# Nanobody substitutions against a Carboxydothermus nucleotidyltransferase family protein

The target was a nucleotidyltransferase family protein from Carboxydothermus.

Target sequence: MEDKNFILNKLLENKNLLKTYNVSKIGLFGSFVRNEASQTSDIDLLIDFDEPVTIFQFVELKNALEELFKRKVDLGTFDAIKPVIMENILREAIIIEGL

Starting nanobody, numbered sequentially along the chain: QVQLVESGGGLVQAGDSLRLSCAASGRTDNIVLEGWFRQALGKEREFVAVIWWSINRIYYTDSVKGRFTISRDNAKNTVYLQMNSLKPEDTAVYYCARLYRDSGYYNVGDDENYYWGQGTQVTVSS

A model of the two together, with the target as the first chain:
């Protein structure tokens, strides 16, 4: 049963992993939040960092999240949200803070 | 108890400017997101400009970018929308809204958790 609550609980249970990669905030949006996810759906995540990270650290985080969920993760940053996606985010995103 | 009161709407001509104000009373702490939304006749409500405090970002919808500016006067607990170069397409009821954080996570898309103003009509004639 991989719904939005499963994703959220996994993230909350793994705060140490997120802190290792300097993640300060994480947002869930897309098909999992809308309860429209299939067995092949990607997990759509947005992140913010406390300190700058290298591209290698970003890729490592993406890989670690994919290992955690055993599913492809589409990982972006709040800085780079495209305007067309912003409407969707304001309608649906769930944000975890205090990491 | 949070109350939001918009003002500054009206009838103007294309190319004119208007400044909307949203005076808030009550709680001033733990604001996650605040800003302006609009709803044109027969359309869904859309965001116009928001200050997303928890991620320290300001966002504008594409159609207003470069023409509208959101700002806040903390002393007055008031948010403004400066609307320049108005177009007939900007005709709508404009609402201000606020979302507060009460837990370690929040759903930005749950309209029921927002506080909404009554709305102010902006009409732009050609």
């Amino acid at each position: 049963m991989e719904d939005k609550n499963f994703i959220l609980n996994k993230l909350l249970e793994n705060k140490n992993l997120l802190k290792t990669y300097n993640v300060s905030k994480i947002g869930l949006f897309g098909s999992f939040v809308r309860n429209e996810a299939s067995q092949t759906s990607d997990i759509d995540l947005l992140i913010d960092f406390d300190e700058p990270v290298t591209i290698f650290q970003f890729v490592e985080l993406k890989n670690a999240l994919e290992e955690l969920f055993k599913r492809k993760v589409d990982l972006g940053t709040f800085d780079a949200i495209k305007p067309v996606i912003m409407e969707n985010i304001l309608r649906e995103a769930i944000i975890i803070e205090g990491l | 108890q949070v109350q939001l009161v918009e003002s500054g709407g009206g009838l103007v001509q294309a190319g004119d400017s208007l400044r909307l104000s949203c005076a808030a009373s009550g709680r001033t702490d733990n604001i996650v997101l605040e800003g302006w939304f609009r709803q044109a006749l027969g359309k869904e409500r859309e965001f116009v400009a928001v200050i997303w405090w928890s991620i320290n970002r300001i966002y504008y919808t594409d159609s207003v970018k470069g023409r509208f500016t959101i700002s806040r006067d903390n002393a007055k607990n008031t948010v403004y929308l400066q609307m320049n170069s108005l177009k007939p397409e900007d005709t709508a009821v404009y609402y201000c809204a606020r979302l507060y954080r009460d837990s370690g996570y929040y759903n930005v898309g749950d309209d029921e958790n927002y506080y909404w103003g009554q709305g102010t009509q902006v009409t732009v004639s050609s």

All structures were modelled, and every binding effect is a prediction rather than a measurement.

## Y105F/Y106F

With Y105F/Y106F in place, the binder was predicted to fall far short of its parent, the starting design. In the parent's CDR3, Tyr105 packed against target Ile94 and Ile96. Tyr106 lay against target Ile95 and Glu97, pairing backbones with the former and hydrogen-bonding to the latter. Only the ring hydroxyls were removed, yet the variant could not be placed reliably on the target, leaving the cause unresolved.

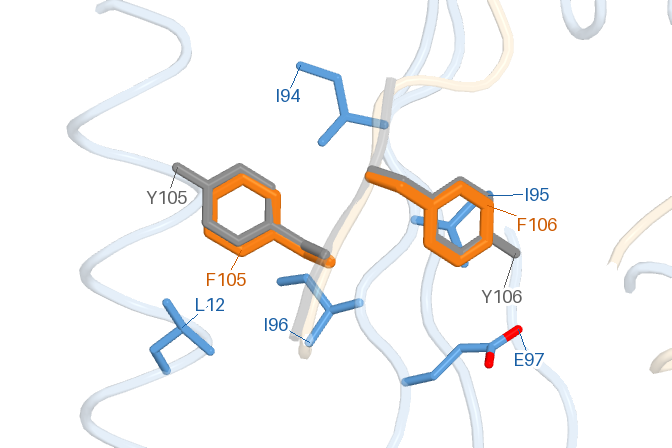
Y105F/Y106F beside target Leu12 and Ile94 to Glu97, with old side chains gray, new ones orange and target residues blue. Only one of the repeated predictions is pictured each time, with dashes for its possible hydrogen bonds; only those that persist from model to model count as bonds in the text.

## Y106F/G109L

The predicted effect of Y106F/G109L on affinity was strongly detrimental. Gly109 in CDR3 had only grazed the target segment from Leu90 to Ala93. Leucine adds bulk and restricts the backbone, while phenylalanine at 106 lacks tyrosine's hydroxyl. No dependable binding geometry emerged to distinguish these effects.

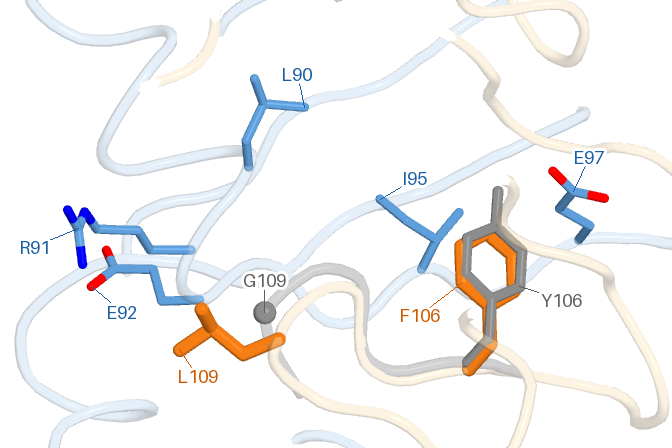
Y106F/G109L with target Leu90, Arg91, Glu92, Ile95 and Glu97.

## R57T/V108S

With R57T/V108S in place, the modelled binder appeared to underperform the parent by a wide margin. Arg57 in CDR2 had formed a salt bridge with target Asp79. Val108 in CDR3 had packed against target Leu90 and Ala93 and paired backbones with Ala93. The substitutions removed a positive charge and a hydrophobic side chain together, and the variant's uncertain placement left either as a possible cause.

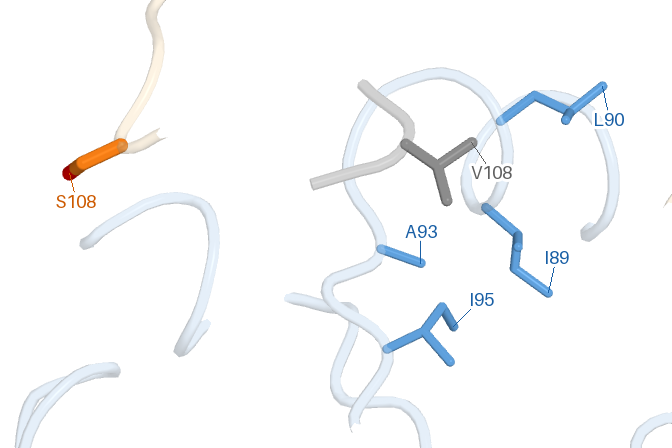
V108S, with the variant superimposed on the parent's pose, near target Ile89, Leu90, Ala93 and Ile95.

## S54R

S54R gave a worse predicted binder. Ser54 in CDR2 had made a backbone hydrogen bond to target Lys25 and a hydrogen bond to target Glu97. The variant had no reliable pose, but arginine may have been too long for this polar site, or its charge unwelcome beside the lysine.

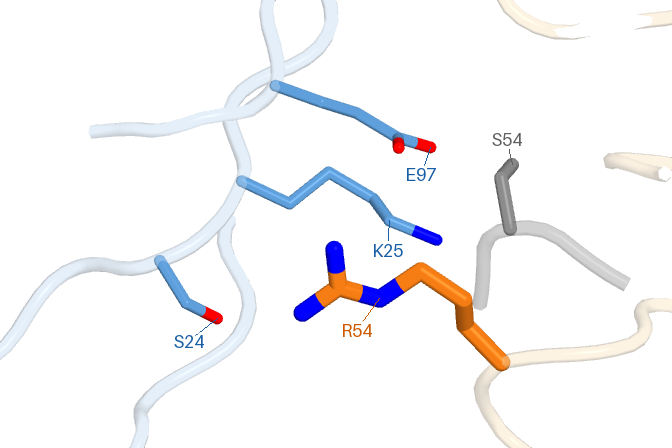
S54R with target Ser24, Lys25 and Glu97.

## G104R

With G104R in place, the binder was predicted to match the parent, which was retained. This CDR3 position kept its backbone hydrogen bond to target Glu97, suggesting that glycine was not required. The arginine brought a like charge near target Lys15, and binder Tyr105 gained contact with target Leu12, with no evident net effect.

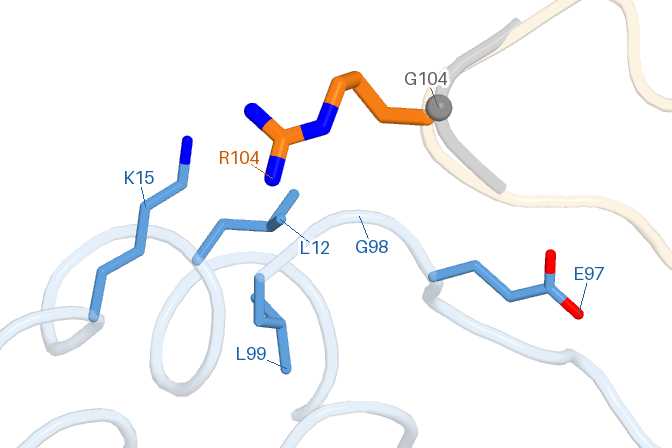
G104R near target Leu12, Lys15 and Glu97 to Leu99.

## Y106T

Essentially no effect on affinity was expected from Y106T, and it was not adopted. Threonine preserved the backbone pairing with target Ile95 but lost the ring's packing and the hydrogen bond to target Glu97. Binder Gly104 also lost its bond to that glutamate. In possible compensation, binder Tyr105 reached target Leu8 and binder Gly109 paired backbones with target Ala93. Loss of the tyrosine's hydrogen bond alone therefore seemed insufficient to explain the earlier Y106F results.

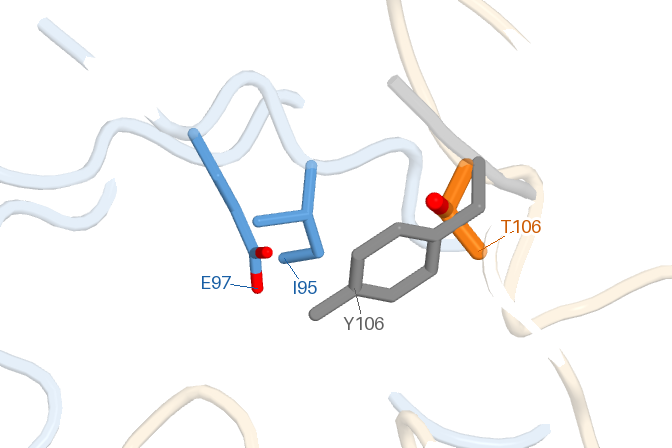
Y106T beside target Ile95 and Glu97.

## Y59F/Y106F

With Y59F/Y106F in place, the binder appeared weaker than the parent in the predictions. Tyr59 in CDR2 had hydrogen-bonded to the backbone of target Phe78 while resting against target Ile81 and Met86. Phenylalanine cannot donate that bond, which may have mattered. However, position 106 changed too, and the complex was too uncertain to interpret.

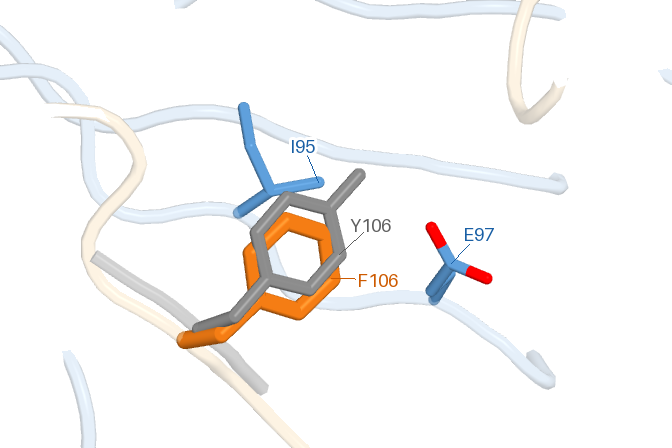
The Y106F substitution with target Ile95 and Glu97.

## W52L

W52L produced a far worse predicted binder. Trp52 in CDR2 had covered a hydrophobic patch formed by target Met86, Ile89 and Ile95. No trustworthy pose was obtained with leucine. Since leucine is also hydrophobic, the result suggested that this patch needed the breadth and reach of the indole ring.

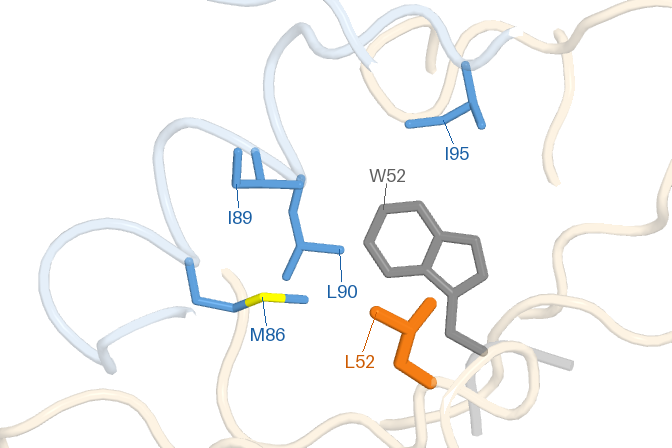
W52L facing target Met86, Ile89, Leu90 and Ile95.

## I31L/I55V

With I31L/I55V in place, the binder was predicted to outperform the parent, and it became the new parent. Position 31 in CDR1 made no persistent target contact before or after. In CDR2, the smaller Val55 packed against target Lys25 and Phe78, just as isoleucine had. The contacts did not explain the gain.

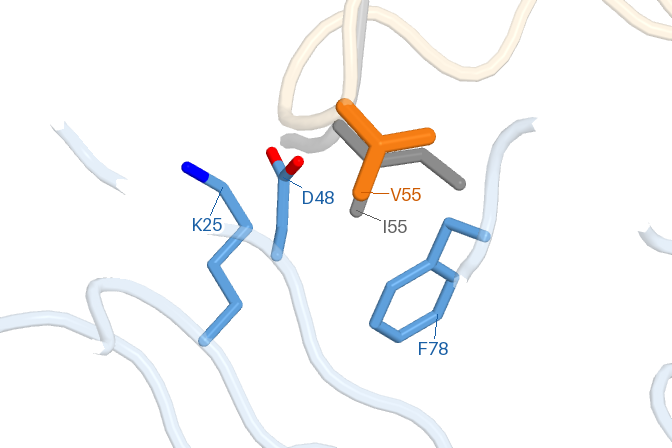
I55V with target Lys25, Asp48 and Phe78.

## Y105I

The computed effect of Y105I on affinity was strongly beneficial, and the substitution was carried forward. In this parent, Tyr105 packed against target Ile96, whereas isoleucine engaged both Ile96 and Leu12. Binder Val108 also shifted its packing from target Ile95 to Ala93. A compact aliphatic side chain probably suited this nonpolar surface better than a large ring with a polar tip.

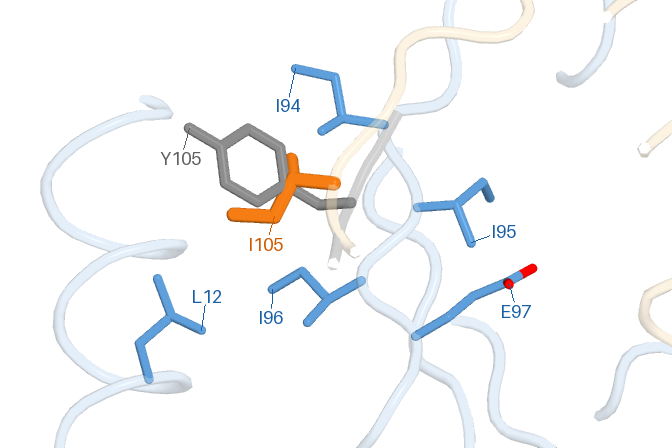
Y105I with target Leu12 and Ile94 to Glu97.

## G104P/Y114W

G104P/Y114W gave a better predicted binder, which became the parent. Pro104 kept the backbone hydrogen bond to target Glu97 and may have stiffened CDR3. Trp114 packed against target Leu90, which tyrosine had only brushed. Binder Phe37, Phe47 and Val108 also gained contacts with target Leu90, Pro83 and Ile95, respectively. Loop rigidity and broader hydrophobic coverage were both plausible contributors, but neither substitution was tested alone.

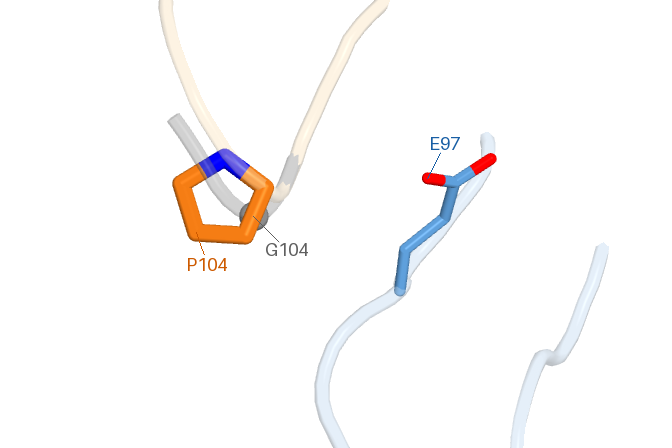
G104P beside target Glu97.

## S54Q/Y59D

With S54Q/Y59D in place, the binder was predicted to be far weaker than the parent. Gln54 lost serine's hydrogen bonds to target Lys25 and Glu97. Asp59 still touched target Met86 but no longer engaged Phe78 or Ile81, and it placed a charge on a largely nonpolar surface. Binder Arg57 picked up target Ile81, while binder Phe37, Phe47 and Trp52 each lost some packing, suggesting that the disturbance spread beyond the substituted sites.

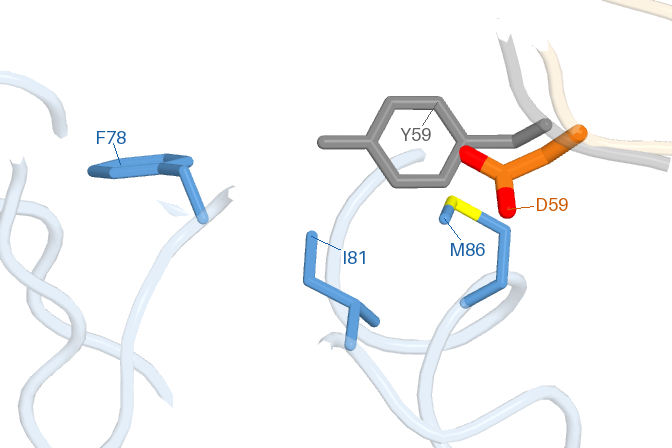
Y59D with target Phe78, Ile81 and Met86.

## I105L/Y106W

The expected effect of I105L/Y106W on affinity was detrimental. Leu105 lost isoleucine's close packing against target Leu12 and Ile96. Trp106 retained the hydrogen bonds to target Ile95 and Glu97 but no longer lay against the glutamate. In CDR2, Trp52 lost contact with target Ile95, and Ser54 lost its bond to target Glu97 and bonded differently to Lys25. The larger ring may have unsettled this neighboring loop, although its effect was not isolated.

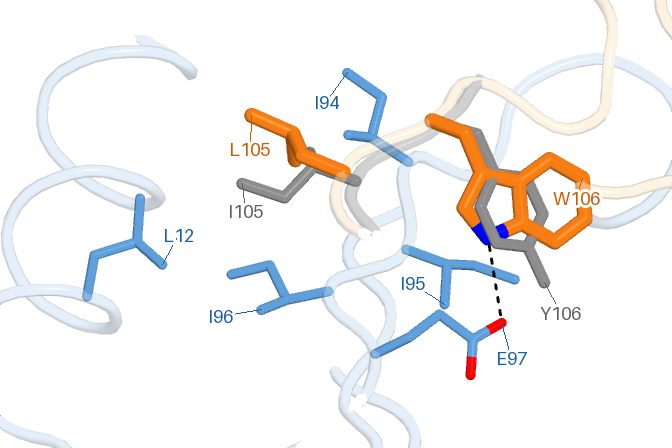
I105L/Y106W with target Leu12 and Ile94 to Glu97.

## V55I/N107D

With V55I/N107D in place, the modelled binder appeared to match the parent, and neither substitution was kept. Restoring Ile55 preserved the packing against target Lys25 and Phe78. In CDR3, Asp107 only skimmed target Ile94, against which asparagine had rested. Unless the changes offset each other, both positions had some latitude.

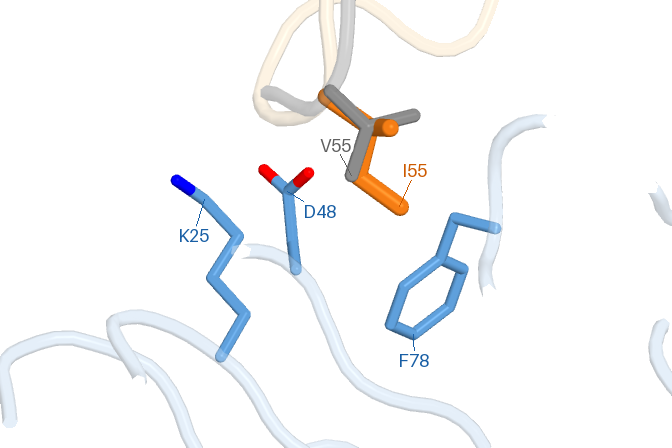
V55I near target Lys25, Asp48 and Phe78.

## Y59V/V108W

Y59V/V108W yielded a far worse predicted binder. Val59 touched target Pro83 but gave up tyrosine's bond to the Phe78 backbone and its packing against Ile81 and Met86. Trp108 kept valine's contacts and added target Ile89. Binder Trp52, however, exchanged target Ile89 and Ile95 for Ile81, and binder Ser54 lost its bond to target Glu97. New contacts from binder Leu33 and Arg57 did not rescue the design. Crowding at 108, loss of the tyrosine, or both could have been responsible.

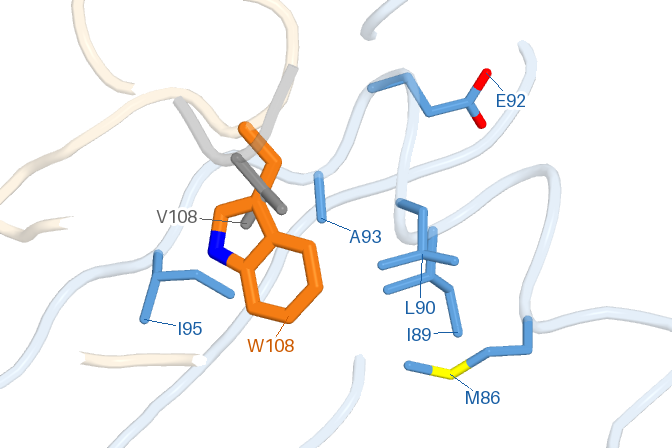
V108W among target Met86, Ile89, Leu90, Ala93 and Ile95.

## I105V/E112D

With I105V/E112D in place, the binder was predicted to be level with the parent, which stayed unchanged. Val105 held on to target Ile96 but not Leu12, and CDR3 position 112 had no stable target contact with either acidic residue. This suggested that the gain from Y105I depended less on reaching target Leu12 than on replacing tyrosine with a smaller aliphatic residue.

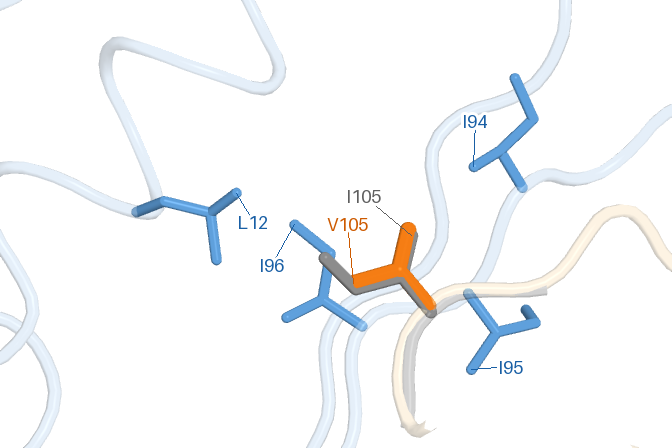
I105V with target Leu12 and Ile94 to Ile96.

## R57N/I105L

No appreciable effect on affinity was expected from R57N/I105L, so the parent was kept. Asn57 lost the salt bridge and hydrogen bond to target Asp79, Leu105 again sat loosely against the target strand, and binder Val55 gained contact with target Asp48. The salt bridge thus seemed dispensable here. Tolerance of leucine also pointed toward Y106W as the likelier liability in I105L/Y106W.

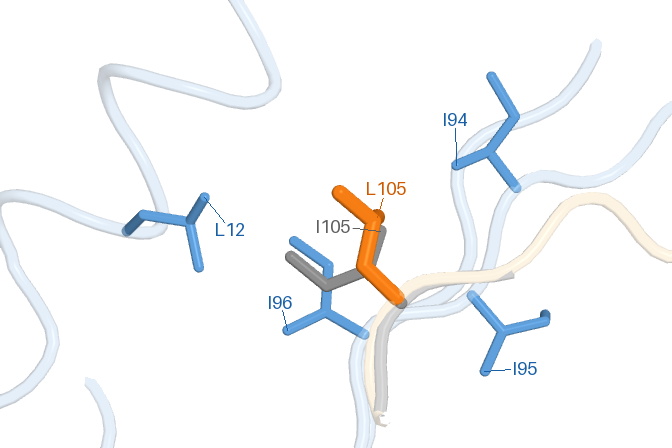
I105L near target Leu12 and Ile94 to Ile96.

## R57K/G109D

With R57K/G109D in place, the binder appeared to underperform the parent in the predictions. Lys57 preserved the salt bridge to target Asp79 but not the hydrogen bond to its backbone. Asp109 packed against target Arg91 without forming a salt bridge, and binder Asn107 lost contact with target Ile94. Because position 57 had tolerated asparagine, replacing the flexible glycine was the more plausible cause, though this was not tested separately.

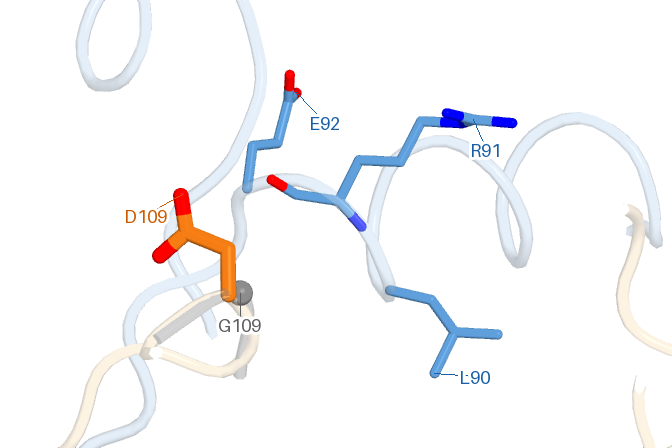
G109D beside target Leu90, Arg91 and Glu92.

## I31L/I55V/G104P/Y105I/Y114W

The best design combined I31L/I55V, Y105I and G104P/Y114W. It was predicted to bind far better than the starting nanobody, and its interface was modelled with confidence.

Final sequence: QVQLVESGGGLVQAGDSLRLSCAASGRTDNLVLEGWFRQALGKEREFVAVIWWSVNRIYYTDSVKGRFTISRDNAKNTVYLQMNSLKPEDTAVYYCARLYRDSPIYNVGDDENWYWGQGTQVTVSS

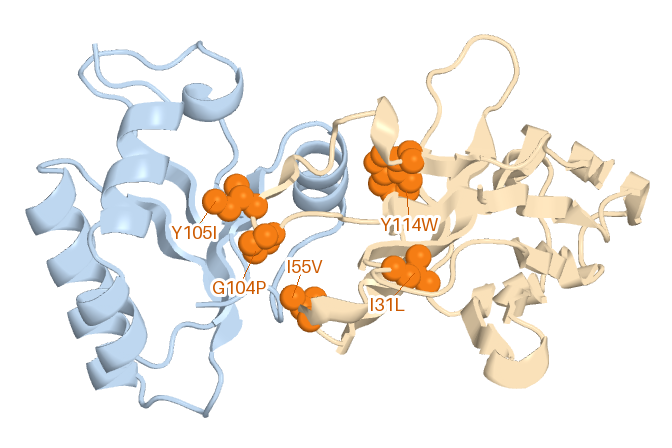
The final complex, with the target pale blue, the binder pale orange and side chains that differ from the start as orange spheres.

## What the predictions favored

The predictions favored a CDR3 whose backbone at positions 104, 106 and 108 paired with target Glu97, Ile95 and Ala93, respectively. The clearest gain came from a compact aliphatic side chain at binder position 105, with isoleucine retained and valine or leucine tolerated in paired substitutions. Proline suited 104, tyrosine or threonine served at 106, and valine remained the preferred residue at 108.

The hydrophobic face of the target helix, around Met86, Ile89 and Leu90, favored aromatic cover from binder Trp52, Tyr59 and Trp114, supported by framework Phe37 and Phe47. Tyr59 also bonded to the target backbone, and the binder's small, polar Ser54 linked target Lys25 and Glu97. Binder positions 55, 57 and 107 seemed more permissive.

The predictions argued most directly against shrinking binder Trp52 or placing arginine at 54. Paired substitutions also cautioned against replacing Ser54, Tyr59, Val108 or Gly109, and against phenylalanine or tryptophan at 106. Added bulk or new contacts did not improve predicted binding when the packing of Trp52 and the hydrogen bonding of Ser54 were disrupted.